Single-residue changes in a minibinder against a rosid BTB domain-containing protein

The target was a BTB domain-containing protein from rosids, possibly just one domain of it.

Target sequence: MHCTVGVVKTRFEGSRPGVVVPTSAMGLDFKELFESEVGCDIVFKVKSESFKAHKVVLAARSPVFRAQFFGPVGDPKQEEAVVEDIEPFIFKAMLLFIYSDKLPDIYEVMGSVPMCSYAVMMQHLVAAADLYNIDRLKLLCESKLCDEITIDNVATSLALAEQHHCPQLKAICLKFIANPSNLGGAYCFRI

Starting binder sequence: SALRRNEDAFQREMARVAASGKPVTDDELATILGILIAIFREPGLTMSPSLQAEVVDALREGLN

Computed backbone of the complex, before any changes:
């Protein structure tokens, strides 16, 4: 029975705000800037797709892009960059995160019939975030992988964590293996 | 694919040993570790000796 929100005494009536301030719209505004392509100064060629972007936004969010465009050996006048070994939908998801600070919905980047699972998307996005040194994105993807860890994917997630230097994901994969309740045989009766 | 087969082998060996009701043997640990090493080799990784020790420790805890 839950007469009060547990035994926690919350005092909402005692904190009367003067003016109600909405949550920040900064992420939505920068996402809109990305989608509008207004003021873009770089085009990324990713296999058969291309994505326009703003170098200063990229540089603010990625030390790798900062060095590429504005570092001592960088090229601030670069107009095109070829991106190899990243799927276009993964690169788009990374760009959406750079602008909005939020992971996009799987359908936003893959359409109504996703070509891979959310866990597989997160695995690829860890690799992309590692490549461009976007630490918060990498950790968000690690967190999502931890939420979906199963006996079927724990070994691959452990290898990924070693490959991309994910000590938190690594520790959680090992703890998953060390917990007997995770190793019960419900999977072995799947026919 | 070889990766899918190795993932399935890992799950099957873990389930078999967990269901046995016996403490995991050194031979069983070596078999399971060997499957994990094979999974690491698919993307070209070599599992370090320190990680192998951590994995063995986790397997002993989970399977006992």
């Amino acid at each position: 029975m839950h007469c009060t929100v547990g035994v926690v005494k919350t005092r909402f009536e005692g904190s009367r705000p003067g003016v109600v301030v909405p949550t920040s719209a900064m992420g939505l505004d920068f996402k809109e800037l990305f989608e509008s392509e207004v003021g873009c100064d770089i085009v990324f060629k990713v296999k058969s797709e291309s994505f326009k972007a703003h170098k200063v936004v990229l540089a603010a969010r990625s030390p790798v892009f900062r060095a590429q465009f504005f570092g001592p050996v960088g090229d601030p006048k670069q107009e095109e960059a070829v991106v190899e070994d990243i799927e276009p939908f993964i690169f788009k998801a990374m760009l959406l995160f750079i602008y909005s600070d939020k992971l996009p919905d799987i359908y936003e980047v893959m359409g109504s019939v996703p070509m891979c699972s959310y866990a597989v998307m997160m695995q690829h996005l860890v690799a992309a975030a590692d490549l461009y040194n976007i630490d918060r994105l990498k950790l968000l993807c690690e967190s999502k992988l931890c939420d979906e860890i199963t006996i079927d994917n724990v070994a691959t997630s452990l290898a990924l964590a070693e490959q991309h230097h994910c000590p938190q994901l690594k520790a959680i994969c090992l703890k998953f293996i060390a917990n007997p309740s995770n190793l019960g045989g419900a999977y072995c009766f799947r026919i | 694919s070889a990766l899918r087969r190795n993932e399935d082998a890992f799950q099957r060996e873990m389930a078999r040993v967990a269901a046995s009701g016996k403490p995991v043997t050194d031979d069983e640990l070596a078999t399971i570790l060997g499957i994990l090493i094979a999974i690491f080799r698919e993307p070209g990784l070599t599992m370090s000796p320190s990680l192998q020790a951590e994995v063995v420790d986790a397997l002993r805890e989970g399977l006992n």

Nothing was measured in a lab: all structures and outcomes here were computed predictions.

1. Phe10Arg replaced a ring in the binder's first helix that rested against target Ile151 and Ala155. The mutant was predicted to bind more weakly than the starting design, so Phe10 stayed. Arg10 made no lasting contact with the target, and the binder took up a different pose. A charged, flexible side chain was probably a poor substitute for an aromatic ring on this nonpolar patch.

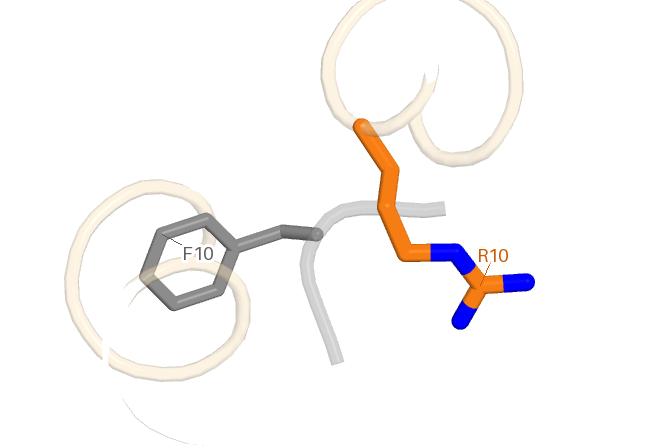
Phe10Arg, with the old binder laid onto the new pose, the old side chain gray and the new one orange; target residues, blue in the close-ups, are too distant to be drawn here. Each close-up shows one of several predicted models, with close polar atoms joined by dashes; the text counts only contacts that most of the models share.

2. Leu36Phe enlarged a side chain in the binder's second helix that touched target Ala155. Predicted affinity was about the same, and the change was not kept. Phe36 reached target Val154, Ala155, Leu158 and Ile177. The pose shifted, giving binder Glu7 and Gln11 new contacts but separating binder Phe40 from target Leu158. The larger ring may have mostly redistributed the packing.

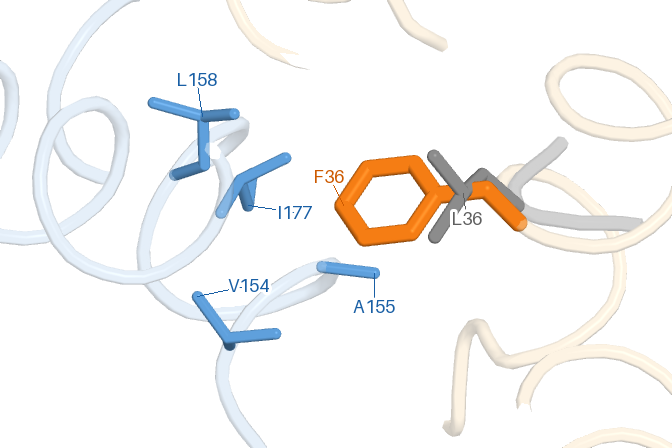
Leu36Phe with target Val154, Ala155, Leu158 and Ile177, the old binder overlaid on the new pose.

3. Glu7Leu removed a first-helix carboxylate that hydrogen-bonded to target Thr156. This mutant was predicted to bind more tightly and became the best design so far. Leu7 lay against target Ile151 and Asp152, and binder Arg4 formed a salt bridge with that aspartate. Binder Ile39 and Leu59 lost touch with target Ala155 and Ile177, respectively. Leucine probably suited the nonpolar Ile151, and removing a negative charge near Asp152 may also have contributed.

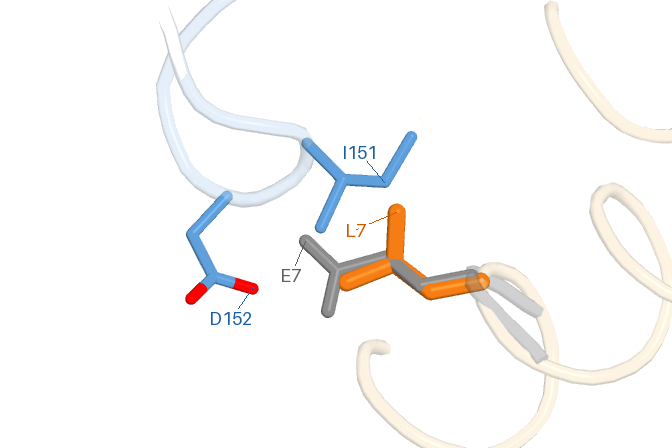
Glu7Leu with target Ile151 and Asp152, the old binder overlaid on the new pose.

4. Gln11Glu, made on the design carrying Leu7, altered a first-helix residue that touched target Leu183 and hydrogen-bonded to its backbone. The predicted effect was neutral, and Gln11 was retained. Glu11 still touched Leu183 but lost the hydrogen bond, suggesting that this bond added little.

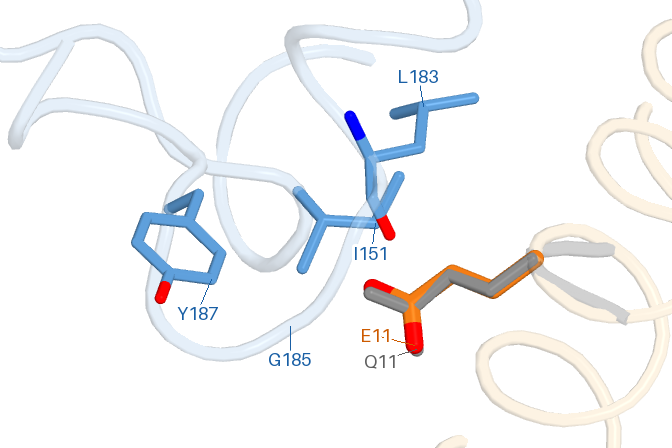
Gln11Glu beside target Ile151, Leu183, Gly185 and Tyr187.

5. Met14Lys put a charge in the first helix where methionine lay against target Ala178, Pro180 and Leu183. The change was expected neither to help nor to hurt, and was set aside. Lys14 hydrogen-bonded to the backbone of target Ile177 and Asn179. These polar contacts may have roughly repaid the lost nonpolar packing.

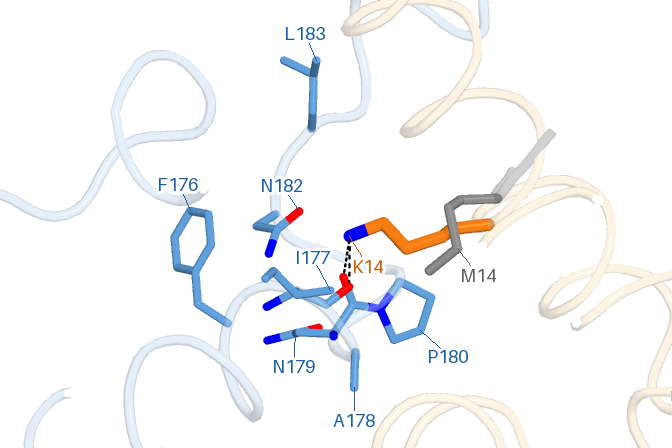
Met14Lys among target Phe176, Ile177, Ala178, Asn179, Pro180, Asn182 and Leu183.

6. Ile32Ala shortened a second-helix residue that had no consistent contact with the target. The mutant was a poorer predicted binder than the best design so far and was dropped. Ala32 made no consistent contact either, but binder Arg4 lost its salt bridge to target Asp152, and binder Phe10 left target Ile151. Ile32 may have supported the binder's own fold, holding the first helix in position.

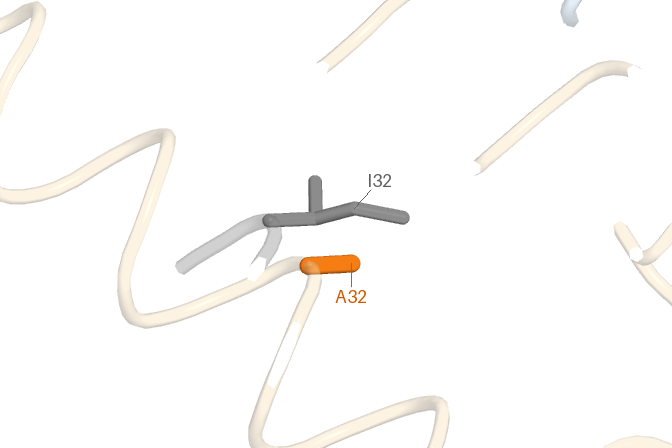
Ile32Ala, with no target residue near enough to be shown.

7. Pro43Ala replaced a second-helix proline that only grazed target Thr156. Predicted binding was essentially unchanged, so the change was not adopted. Ala43 had no persistent target contact. The proline ring apparently offered little that the interface depended on.

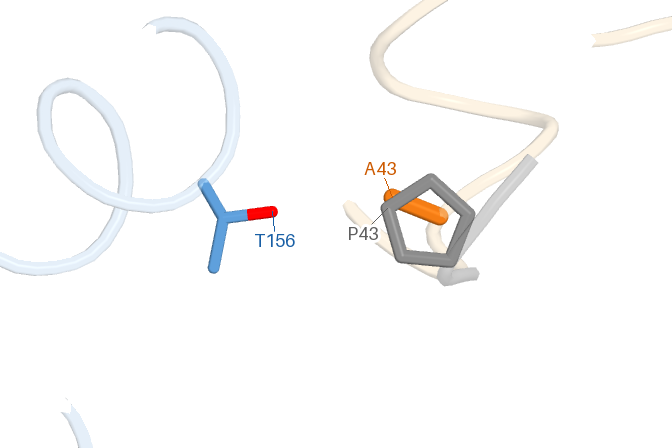
Pro43Ala near target Thr156.

8. Leu51Ile moved the branch point of a third-helix side chain that sat against target Leu158 and Glu162. Predicted affinity was lower, and Leu51 stayed. Ile51 touched the same residues, so the contacts did not explain the loss. Branching next to the backbone may have fitted less well, and it is generally less favorable in a helix.

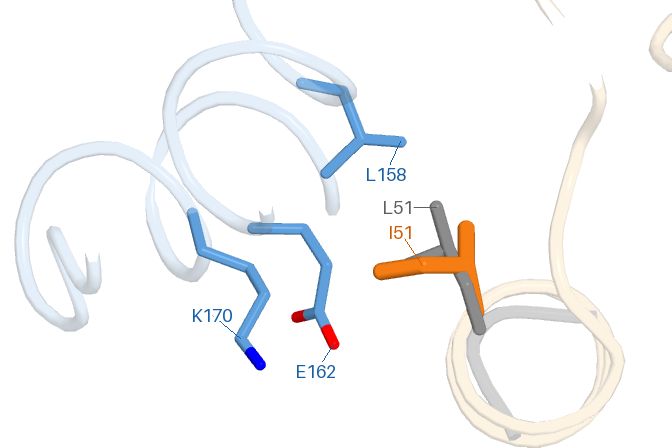
Leu51Ile with target Leu158, Glu162 and Lys170.

9. Leu59Asp introduced an acid in the third helix, where leucine touched target Ala178. The predicted effect was strongly negative, and the mutant was discarded. The binder could not be placed reliably on the target, so no new contacts could be assigned. Burying a carboxylate in nonpolar surroundings is costly, and it may have disrupted the interface, the binder's fold or both.

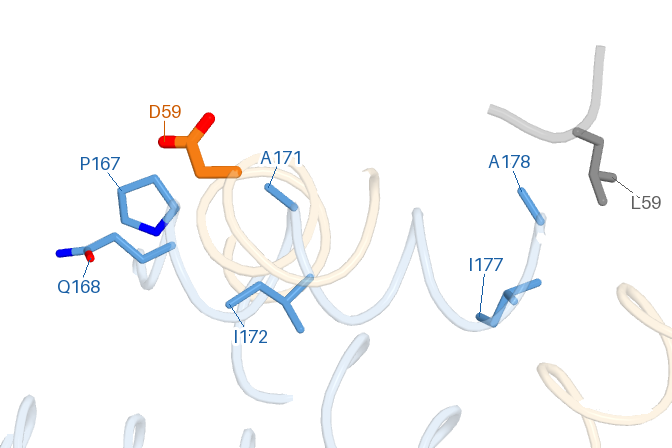
Leu59Asp, with the mutant laid onto the earlier design's pose beside target Pro167, Gln168, Ala171, Ile172, Ile177 and Ala178.

10. Leu36Asn placed a polar amide in the second helix, where leucine now leaned on target Ile177. The mutant was predicted to bind much more weakly and was not kept. Asn36 hydrogen-bonded to the backbone of Ile177, and the pose shifted. Binder Phe10 moved from target Ile151 and Ile177 to Ala178 and Pro180, binder Leu7 reached target Leu183, and binder Arg4 lost its salt bridge. Since phenylalanine had been tolerated here in the starting design, the position probably needed nonpolar bulk, which a hydrogen bond could not replace.

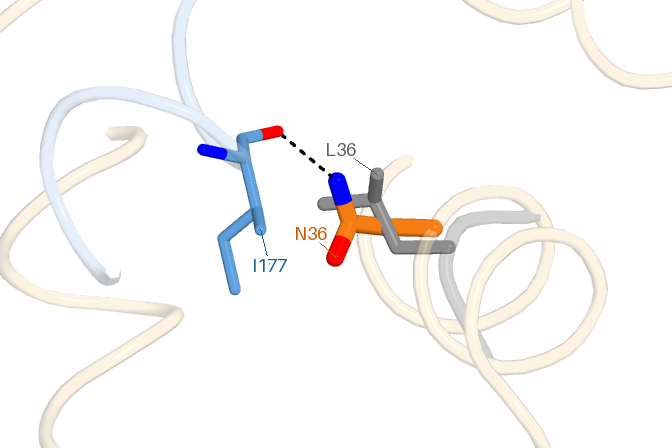
Leu36Asn with target Ile177, the old binder overlaid on the new pose.

11. Leu51Val shortened the third-helix leucine that contacted target Leu158 and Glu162. The change was expected to hurt, and the best design so far stood. Val51 kept the same partners, leaving the contacts uninformative again. Valine and isoleucine both branch at the beta carbon, so their shared outcome pointed to shape or helix preference more than size.

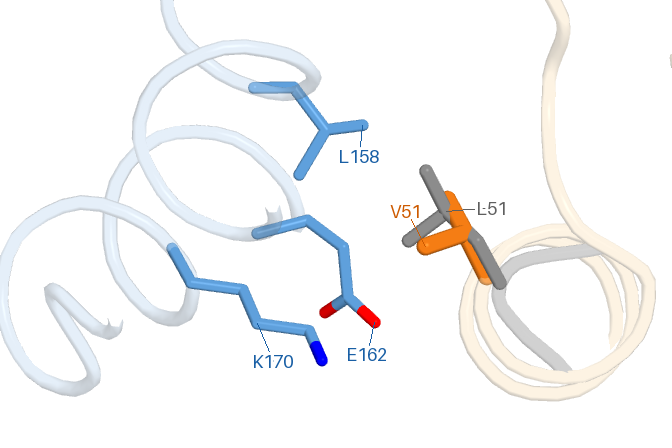
Leu51Val with target Leu158, Glu162 and Lys170.

12. Gln11Arg put a long, positive side chain in place of the first-helix glutamine that touched target Leu183 and bonded to its backbone. The mutant was about as good a predicted binder as the best design so far and was not carried forward. Arg11 lost the hydrogen bond but lay against target Leu183 and Tyr187. Binder Ala15 also reached Tyr187, while binder Leu51 parted from target Leu158. With either charge tolerated, position 11 seemed to be a permissive site at the edge of the interface.

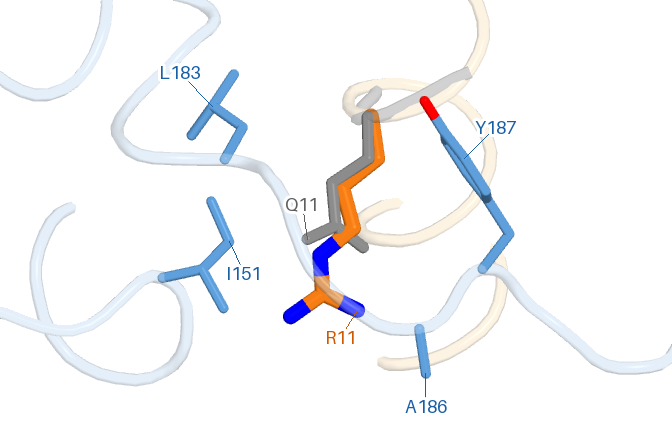
Gln11Arg beside target Ile151, Leu183, Ala186 and Tyr187.

13. Ser48Asn altered a binder loop residue that brushed target Glu162. Predicted affinity hardly moved, and Ser48 stayed. Asn48 held no regular contact with the target. Elsewhere, binder Phe40 traded target Ala159 for Ile177, binder Pro43 settled against target Ala155 and Thr156, and binder Leu51 lost target Leu158. These rearrangements may have offset one another.

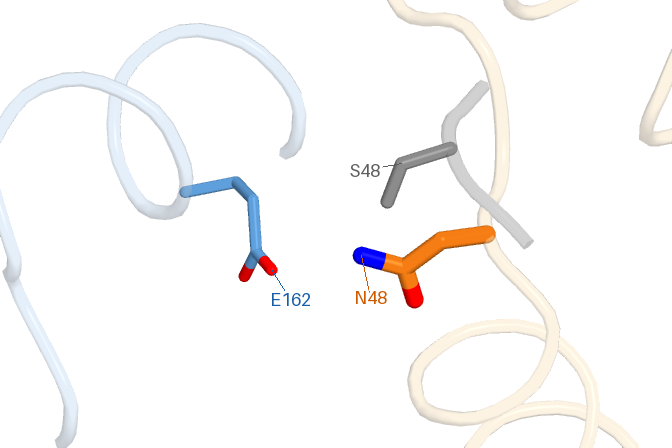
Ser48Asn near target Glu162.

14. Gly62Trp added a large ring near the end of the third helix, where glycine made only glancing contact with target Ala178 and Pro180. The result was a far poorer predicted binder, and Gly62 was retained. Trp62 pressed against target Ala178, Asn179 and Pro180, and the pose shifted. Binder Leu7, Phe40 and Glu54 gained contacts, but Arg4 lost its salt bridge, Phe10 left target Ile151 and Gln11 no longer lay against target Leu183. The ring probably needed more room than the site offered and levered the binder out of place.

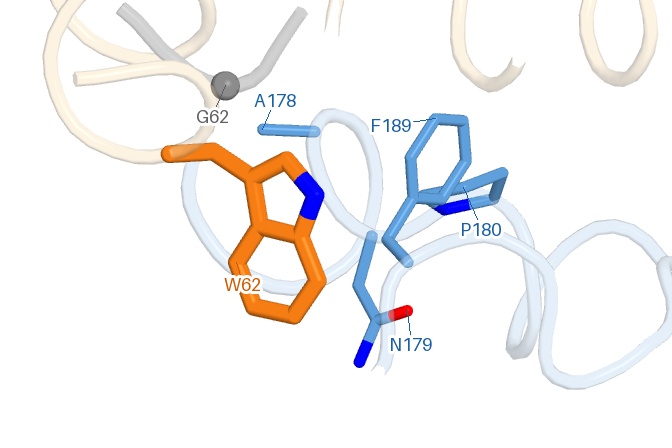
Gly62Trp with target Ala178, Asn179, Pro180 and Phe189.

15. Pro43Lys gave a long, positive side chain to the second-helix position where proline skimmed target Thr156. Predicted affinity was higher, and the mutant became the best design so far. Lys43 hydrogen-bonded to the backbone of target Asp152 and lay along target Ala155. Because alanine had made no difference here, the gain probably came from lysine's reach and contacts rather than from removing proline.

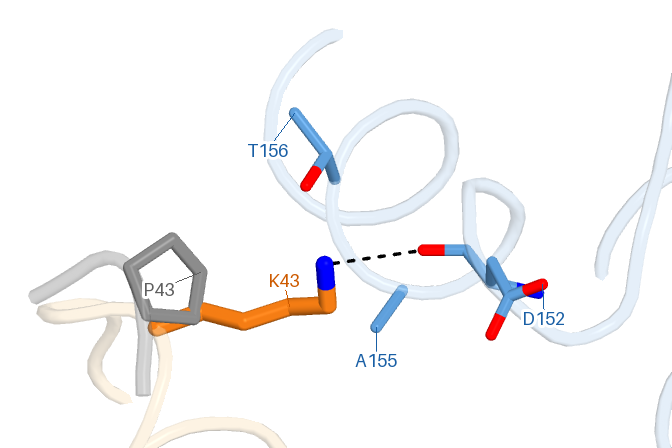
Pro43Lys with target Asp152, Ala155 and Thr156.

The best design overall carried Glu7Leu and Pro43Lys. It was predicted to bind much more tightly than the starting design, and its interface was modelled with confidence.

Final binder sequence: SALRRNLDAFQREMARVAASGKPVTDDELATILGILIAIFREKGLTMSPSLQAEVVDALREGLN

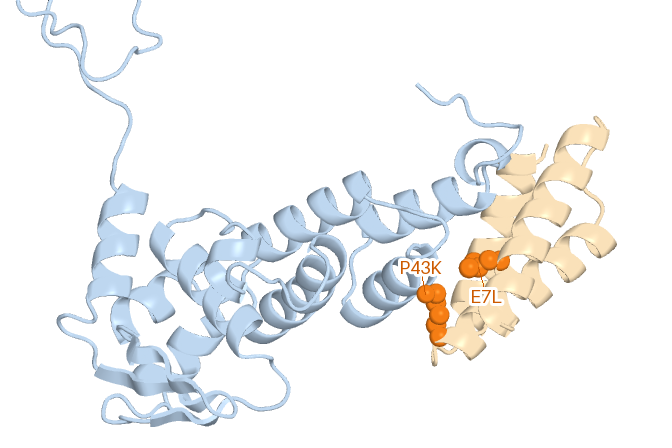
The whole final complex, with the target pale blue, the binder pale orange and the changed side chains, Leu7 and Lys43, as orange spheres.

For this target, the predictions favored a largely nonpolar binding face. In the binder's first helix, Leu7 and Phe10 covered target Ile151, while Phe10 and Met14 together reached target Ile177, Ala178, Pro180 and Leu183. Binder Phe40, Leu45 and Leu51 lined the target helix from Ala155 to Glu162, and binder Leu36, Val55, Ala58 and Leu59 covered target Leu174, Ile177 and Ala178. Polar links included binder Lys43 to the backbone of target Asp152, and a salt bridge from binder Glu54 to target Lys170. The roles of Phe40, Leu45, Glu54, Val55 and Ala58 rested on modelled contacts alone, since none was changed.

On the binder, the predictions favored leucine at 7, 51 and 59, phenylalanine at 10, a large nonpolar side chain at 36 and lysine at 43. They also favored keeping Ile32, although it lay off the interface, and Gly62. Positions 11, 14 and 48 tolerated the polar replacements tried. The changes to avoid, by these predictions, were a charge in place of Phe10 or Leu59, a small polar residue at 36, beta-branching at 51, truncation at 32 and a bulky ring at 62, even where the new side chain added contacts of its own.